# Changing an antibody Fv at the surface of a bacterial HNH endonuclease

Target, a bacterial HNH endonuclease: MSNFDNQQVKRVSEFVQKYMRDNKIDKMSADECAEILASNGILSNTVGPKPGFNFRQMLRDGRDGIIDLVDGAYQVRPKAKWIIFNNPNKKTSP

Starting antibody Fv: VH: EVQLLESGGGLVQPGGSLRLSCAASGFTFSIYDMAWVRQAPGKGLEWVSLLNSDTGSAYYADSVKGRFTISRDNSKNTLFLQMNRLRVEDTAVYFCVRVDLDIVGVYDLWGRGTLVTVSS VL: DIQMTQSPSTLSASVGDRVTMTCRASQTIDNNLAWYQQKPGKAPKLLIYQADILESGIPSRFSGSGSGTEFTLTISSLQPDDVATYYCQQYYGPPTFGLGTKVEIK

A model of the two together, with the target as the first chain:
Amino acid sequence: MSNFDNQQVKRVSEFVQKYMRDNKIDKMSADECAEILASNGILSNTVGPKPGFNFRQMLRDGRDGIIDLVDGAYQVRPKAKWIIFNNPNKKTSP
Amino acid sequence: EVQLLESGGGLVQPGGSLRLSCAASGFTFSIYDMAWVRQAPGKGLEWVSLLNSDTGSAYYADSVKGRFTISRDNSKNTLFLQMNRLRVEDTAVYFCVRVDLDIVGVYDLWGRGTLVTVSS
Amino acid sequence: DIQMTQSPSTLSASVGDRVTMTCRASQTIDNNLAWYQQKPGKAPKLLIYQADILESGIPSRFSGSGSGTEFTLTISSLQPDDVATYYCQQYYGPPTFGLGTKVEIK
Repeated sequence: MSNFDNQQVKRVSEFVQKYMRDNKIDKMSADECAEILASNGILSNTVGPKPGFNFRQMLRDGRDGIIDLVDGAYQVRPKAKWIIFNNPNKKTSP
Repeated sequence: EVQLLESGGGLVQPGGSLRLSCAASGFTFSIYDMAWVRQAPGKGLEWVSLLNSDTGSAYYADSVKGRFTISRDNSKNTLFLQMNRLRVEDTAVYFCVRVDLDIVGVYDLWGRGTLVTVSS
Repeated sequence: DIQMTQSPSTLSASVGDRVTMTCRASQTIDNNLAWYQQKPGKAPKLLIYQADILESGIPSRFSGSGSGTEFTLTISSLQPDDVATYYCQQYYGPPTFGLGTKVEIK
């Protein structure tokens, strides 16, 4: 059971992808994404041992198939660092 | 060999300062968050500080905010803790720790620790 | 802060015994719990994370269970090498540790 749902994943994905497009960024770390999400009121980062706990939990839950994976999220192997890629081919629902 | 080795501990009077160093070897230091955890005599473990590898942001336990500064030099594979205005209650063994790349807050590598004693 | 309460504070058992110790959080932490082993004069060593996942290189006689507020570390057959103090640690909020369970051989 995830503390997140697919609507939250969609909102997060859309925001992060727009941010990367607007700023011409090819990729971001999970913690960089967590910072912009929190500063814009999209996903809280006050839980955990440092900011970014909620976003990384969302990534893990998506990897495990409990919820949708955040758009562009990539982890080369278990316990490796997460990277979020700018994915210009992904289309959002109306 | 993957290891962390702390140095810089010692005896200091209240109000004094110390700078702890932690030399990392055997892994790609620059991509890991690093932290300090301490253990006072007769007490358990206490998180002190965390340095984020990606953003460079530093975080501190309330008990040390404003007095301690965490920093790193990736070119030297070294983590630092500057401790100012030391108090008797800061007396502890200070461990340098490596944070797991995926599961934040899990410390998968610990140094041997360096003893800081604050007494008159 | 989230307080972690470990029990018992000291546990004596014979070699081969099944040993169980507990960790209680002051609020739900989901599965955000790690267990560490610390031998005298040594640094702690990670045993288990996410409440029940065994760290690589740790003997299979160690296991963890629980979620929410109640967690258990079990040693299925106590060995002399397991004499140590065991700490739980939550990472749902700013990290906090229990005071430890010291395991001794009778």

The site was rich in positive charge, with R56, R60 and R63 on a helix and K50, R77, K79 and K81 in loops. V47, P49, P51 and F53 offered nonpolar surface, and D31 and E32 an acidic patch. Numbering is sequential along each chain, and residues given without a chain label belong to the target.

All structures and binding effects described here were computed, not measured in a laboratory. Each mutant was compared with its parent, the best design up to that point.

## Light-chain Y92F

Light-chain Y92, in CDR-L3, became phenylalanine. Its original contacts were unknown, because the starting antibody could not be placed reliably on the target.

The change was predicted to be advantageous, and the mutant became the parent. The phenylalanine lay against F53, and its backbone hydrogen-bonded to that of G48. A ring without a hydroxyl may have suited this nonpolar patch better.

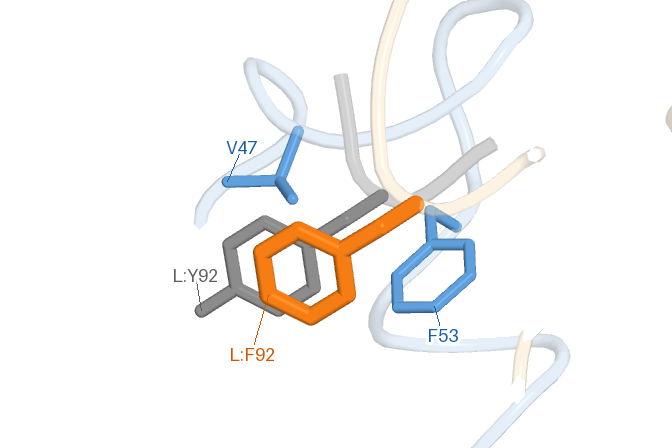
Light-chain Y92F, with the old side chain in gray, the new one in orange, and target V47 and F53 in blue. Each close-up shows one of several predicted models, with close polar atoms joined by dashes; a bond that most other predictions lack is treated as absent in the text.

## Heavy-chain I31E and D102E

Glutamate replaced two residues. Heavy-chain I31, in CDR-H1, had hydrogen-bonded through its backbone to K81. Heavy-chain D102, in CDR-H3, had formed a salt bridge with R63, hydrogen-bonded to Q75 and W82, and touched K79.

Together the changes were expected to help, and both were kept. Heavy-chain E31 retained the backbone bond. Heavy-chain E102 held the same partners except W82, and added packing and a backbone hydrogen bond to R60. Elsewhere, packing appeared at A80, P49 and V47. The longer acid in CDR-H3 may have let the loop settle more favorably, although neither change was tested alone.

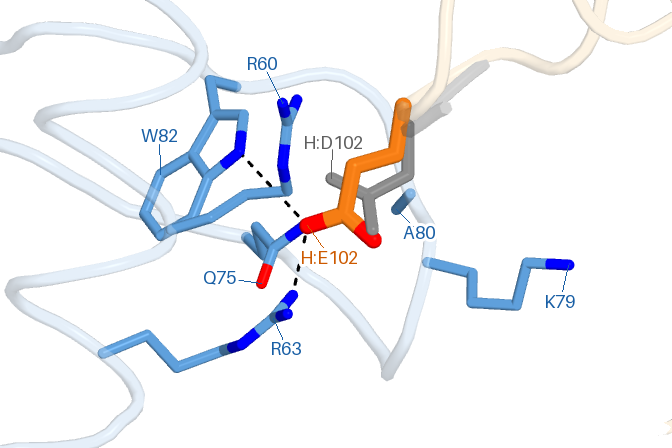
Heavy-chain D102E among target R60, R63, Q75, K79, A80 and W82.

## Heavy-chain D54E

Heavy-chain D54, in CDR-H2, was lengthened to glutamate. It had rested against S29 and paired with K81, close to the like charge of D31.

Predicted binding hardly moved, so the parent stayed. The glutamate hydrogen-bonded to S29 and kept the bridge to K81, which also paired with heavy-chain D33. The likely repulsion from D31 remained, perhaps limiting any benefit.

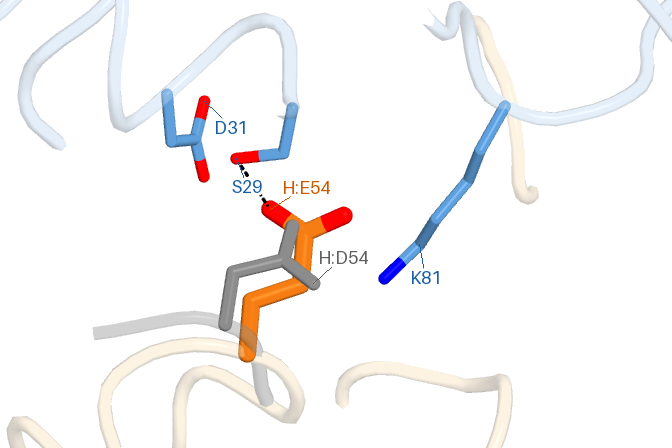
Heavy-chain D54E beside target S29, D31 and K81.

## Heavy-chain Y32W, Y59E and L101Y

This mutant altered each heavy-chain CDR. Heavy-chain Y32 had made no lasting contact, heavy-chain Y59 had lain against K50 and P51, and heavy-chain L101 against A80 and K81.

The combination was predicted to be damaging and was dropped. The tryptophan found no steady partner, and the new tyrosine added K79 to the leucine's contacts, but heavy-chain E59 only grazed P49, K50 and P51. Lost aromatic packing there was a plausible cause, though not an isolated one.

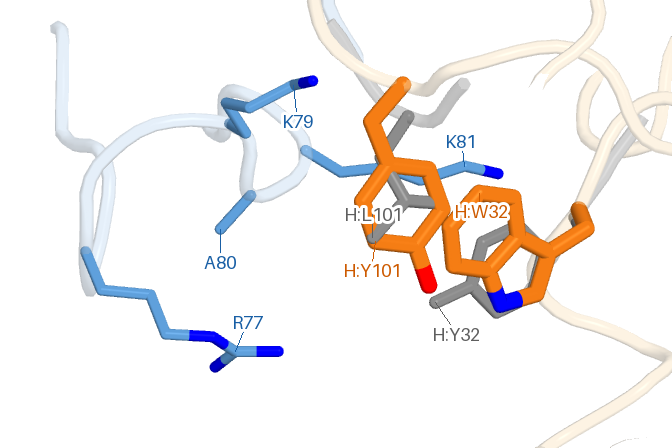
Heavy-chain L101Y and Y32W with target R77, K79, A80 and K81.

## Heavy-chain D54E, Y59L and V104Y

Two CDR-H2 changes accompanied one in CDR-H3. In the parent, heavy-chain D54 met S29 and K81, heavy-chain Y59 covered K50 and P51, and heavy-chain V104 touched P49, K50 and R56.

These changes were expected to hurt, and none was kept. The glutamate bridged to R56 instead of K81 and hydrogen-bonded to S29 and the D31 backbone. The leucine missed P51, the new tyrosine missed P49, and heavy-chain E102 lost its bond to Q75. A poorer fit around the two target prolines may have outweighed the gains.

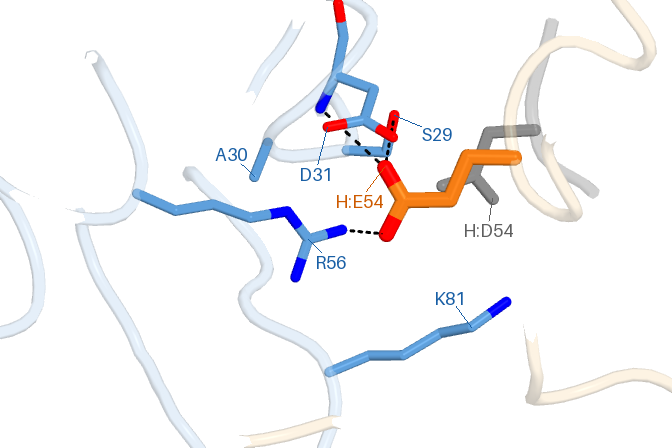
Heavy-chain D54E with target S29, A30, D31, R56 and K81.

## Light-chain Y49N

Asparagine replaced light-chain Y49, a framework residue that had hydrogen-bonded to K79.

The change was predicted to be tolerated, without displacing the parent. The shorter side chain made no steady contact, and CDR-L3 lost contacts with V47, G48 and P49. The bond to K79 apparently contributed little.

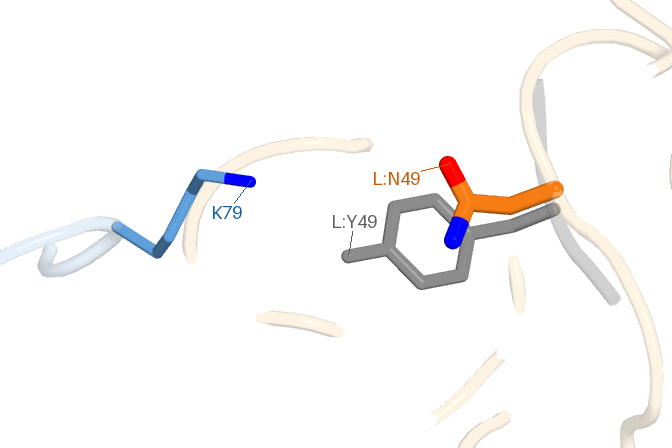
Light-chain Y49N and target K79.

## Light-chain Y91F, F92W and G93E

Three neighbors in CDR-L3 changed together. Light-chain Y91 had packed against P49, light-chain F92 had met V47, F53 and the G48 backbone, and light-chain G93 had only skimmed G48 and P49.

The mutant was set aside, its changes predicted to be damaging. The tryptophan kept V47 and G48 but lost F53, while the other new residues scarcely reached the target. Light-chain N32 also lost F53, and light-chain P95 lost P49. Jointly, the changes probably loosened the fit against the nonpolar patch.

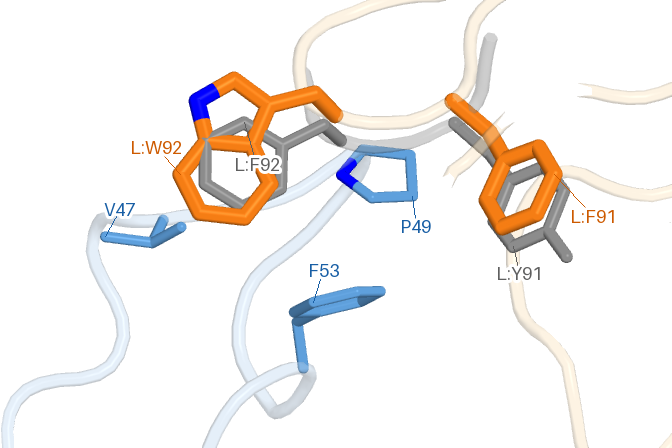
Light-chain F92W and Y91F with target V47, P49 and F53.

## Heavy-chain I103Y

In CDR-H3, heavy-chain I103, which leaned on R60, became tyrosine.

This was expected to help, and it was carried forward. The tyrosine still lay against R60, while light-chain Y91 slipped off P49. An aromatic ring can interact favorably with arginine's flat, charged end, which might explain a gain that came with no new partner.

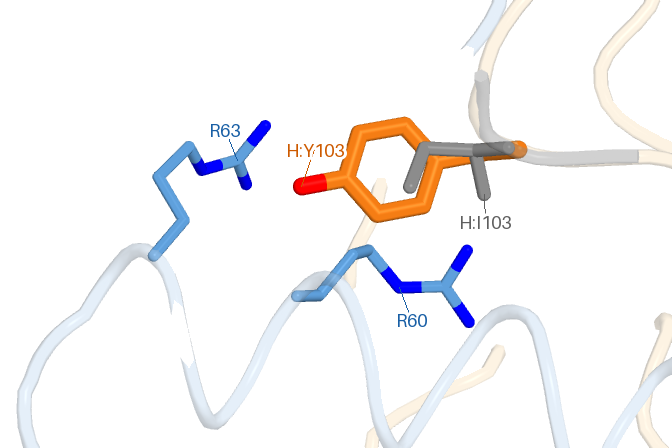
Heavy-chain I103Y beside target R60 and R63.

## Heavy-chain T55S and light-chain P94S

Serine replaced two peripheral residues. Heavy-chain T55, in CDR-H2, had brushed D31 and E35, and light-chain P94, in CDR-L3, had just reached G48 and P49.

The pair was predicted to be neutral and was not adopted. The heavy-chain serine had no stable contact, and the light-chain serine only grazed G48. Heavy-chain D33 gained a bridge to K81 as heavy-chain D54 lost S29. Neither original side chain seemed to bear much load.

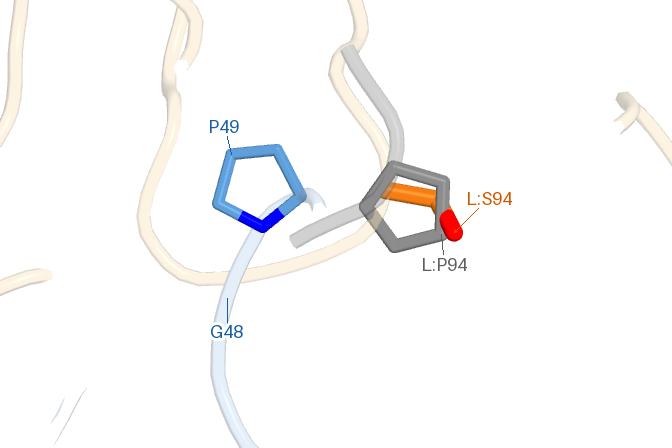
Light-chain P94S near target G48 and P49.

## Light-chain N32L

Light-chain N32, which sat against F53 from CDR-L1, became leucine.

The change was expected to hurt, so the asparagine stayed. Leucine also touched F53, and heavy-chain Y103 gained K79, but light-chain F92 lost its contact with F53. The more hydrophobic residue may have displaced its neighbor instead of adding to the packing.

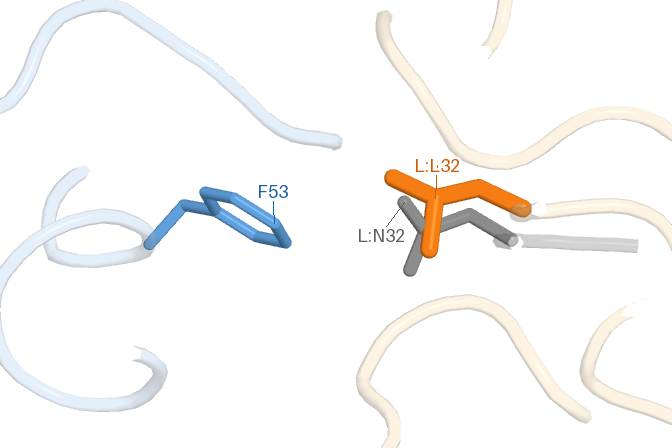
Light-chain N32L and target F53.

## Light-chain Y49F

This change removed the hydroxyl from light-chain Y49, which in the current parent both touched and hydrogen-bonded to K79.

Phenylalanine was predicted to be tolerated, and the parent was retained. The ring made no persistent contact. As with asparagine, the result suggested that this framework link to K79 was dispensable.

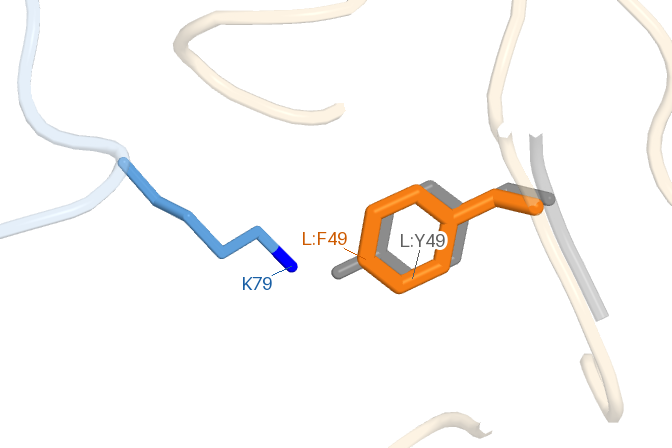
Light-chain Y49F and target K79.

## Heavy-chain V104P

Proline replaced heavy-chain V104, the CDR-H3 residue lying against P49, K50 and R56.

Predicted to be advantageous, the change entered the parent. Proline touched the same residues, and light-chain Y91 regained P49. Because proline restricts the backbone, it may have steadied the loop in a shape that already fitted.

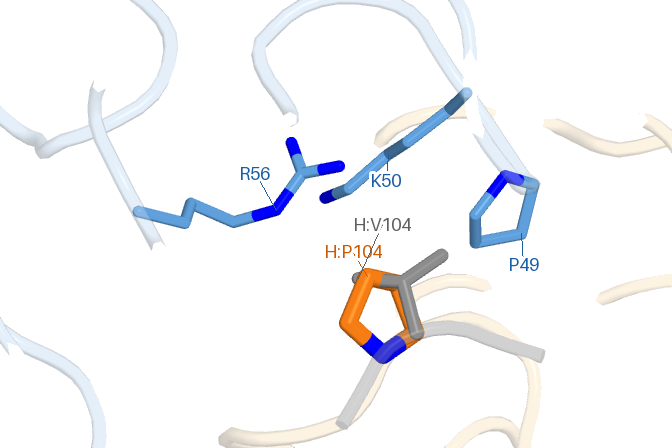
Heavy-chain V104P among target P49, K50 and R56.

## Heavy-chain E102D, Y103I and P104D

Two CDR-H3 positions reverted to their starting residues, and a third became aspartate. Heavy-chain E102 had engaged R60, R63, Q75 and K79, heavy-chain Y103 had rested on R60, and heavy-chain P104 on P49, K50 and R56.

The set was predicted to be damaging and was discarded. Heavy-chain D104 bridged to R56 and R60 and touched F53, but left P49 and K50. Heavy-chain D102 lacked the bonds to Q75 and the K79 backbone, and K79 lost its salt bridges with heavy-chain D100 and light-chain E55. The new charge pairs apparently could not repay these losses, though no single change could be blamed.

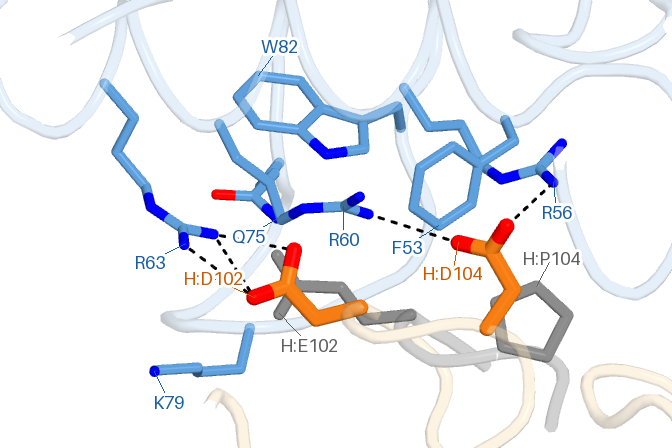
Heavy-chain E102D and P104D with target F53, R56, R60, R63, Q75, K79 and W82.

## Heavy-chain D54E in a later parent

Glutamate again replaced heavy-chain D54, which still touched S29 and paired with K81 near D31.

It was expected neither to help nor to hurt, and was not kept. The glutamate packed against K81, preserved that bridge and avoided D31, but lost S29. Heavy-chain T55 also lost D31, and light-chain Y91 lost P49, so gains and losses may have cancelled.

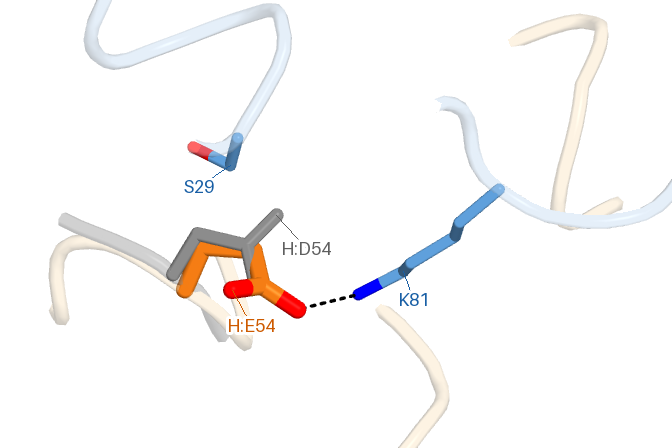
Heavy-chain D54E with target S29 and K81.

## Heavy-chain N52S, D54E and V99T

Here the same change at heavy-chain D54, beside S29, D31 and K81, came with two others. Heavy-chain N52, in CDR-H2, had hydrogen-bonded to D31, while heavy-chain V99, in CDR-H3, had no steady contact.

The trio was predicted to be advantageous, and all three were adopted. The serine only brushed D31 and K50, and the threonine found no lasting partner. The glutamate bridged to K50, packed against S29, D31 and K81, and bonded to the D31 backbone despite the nearby like charge.

Heavy-chain E31 traded its bond to K81 for a bridge to R77, and heavy-chain D33 paired with K81, while CDR-H3 lost polar links to K79. The smaller serine may have made room for the glutamate, which had been neutral alone, but the credit belonged to the combination.

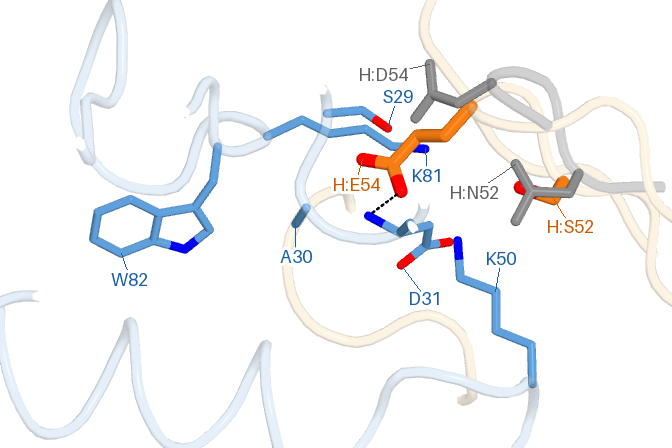
Heavy-chain D54E and N52S with target S29, A30, D31, K50, K81 and W82.

## The resulting antibody

Best design overall: VH: EVQLLESGGGLVQPGGSLRLSCAASGFTFSEYDMAWVRQAPGKGLEWVSLLSSETGSAYYADSVKGRFTISRDNSKNTLFLQMNRLRVEDTAVYFCVRTDLEYPGVYDLWGRGTLVTVSS VL: DIQMTQSPSTLSASVGDRVTMTCRASQTIDNNLAWYQQKPGKAPKLLIYQADILESGIPSRFSGSGSGTEFTLTISSLQPDDVATYYCQQYFGPPTFGLGTKVEIK

This antibody carried light-chain Y92F and heavy-chain I31E, N52S, D54E, V99T, D102E, I103Y and V104P. It was predicted to be a far better binder than the starting Fv, and its interface was modelled with confidence.

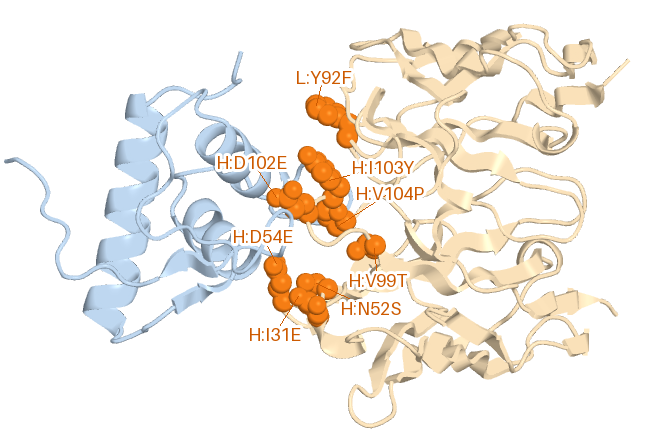
The whole final complex, with the target in pale blue, the antibody in pale orange, and side chains that differ from the start as orange spheres.

## What the target asked of a binder

The predictions favored acidic side chains placed to reach the target's basic residues. Heavy-chain E102 paired with R63 and hydrogen-bonded to Q75 and W82, heavy-chain E31 met R77, and heavy-chain D33 met K50 and K81. Heavy-chain E54 also reached K50, but was favored only alongside heavy-chain S52 and T99.

They also favored closely fitted packing: aromatic rings at light-chain F92 against F53, heavy-chain Y103 against R60 and heavy-chain Y59 against K50 and P51, with the compact heavy-chain P104 against P49 and K50. Light-chain Y49, light-chain P94 and heavy-chain T55 appeared more permissive.

The designs to avoid were those that disturbed this packing: leucine in place of light-chain N32, and combinations that removed the ring of heavy-chain Y59, enlarged light-chain F92, or put tyrosine or aspartate at heavy-chain position 104. Even on so basic a surface, new salt bridges did not guarantee better predicted binding.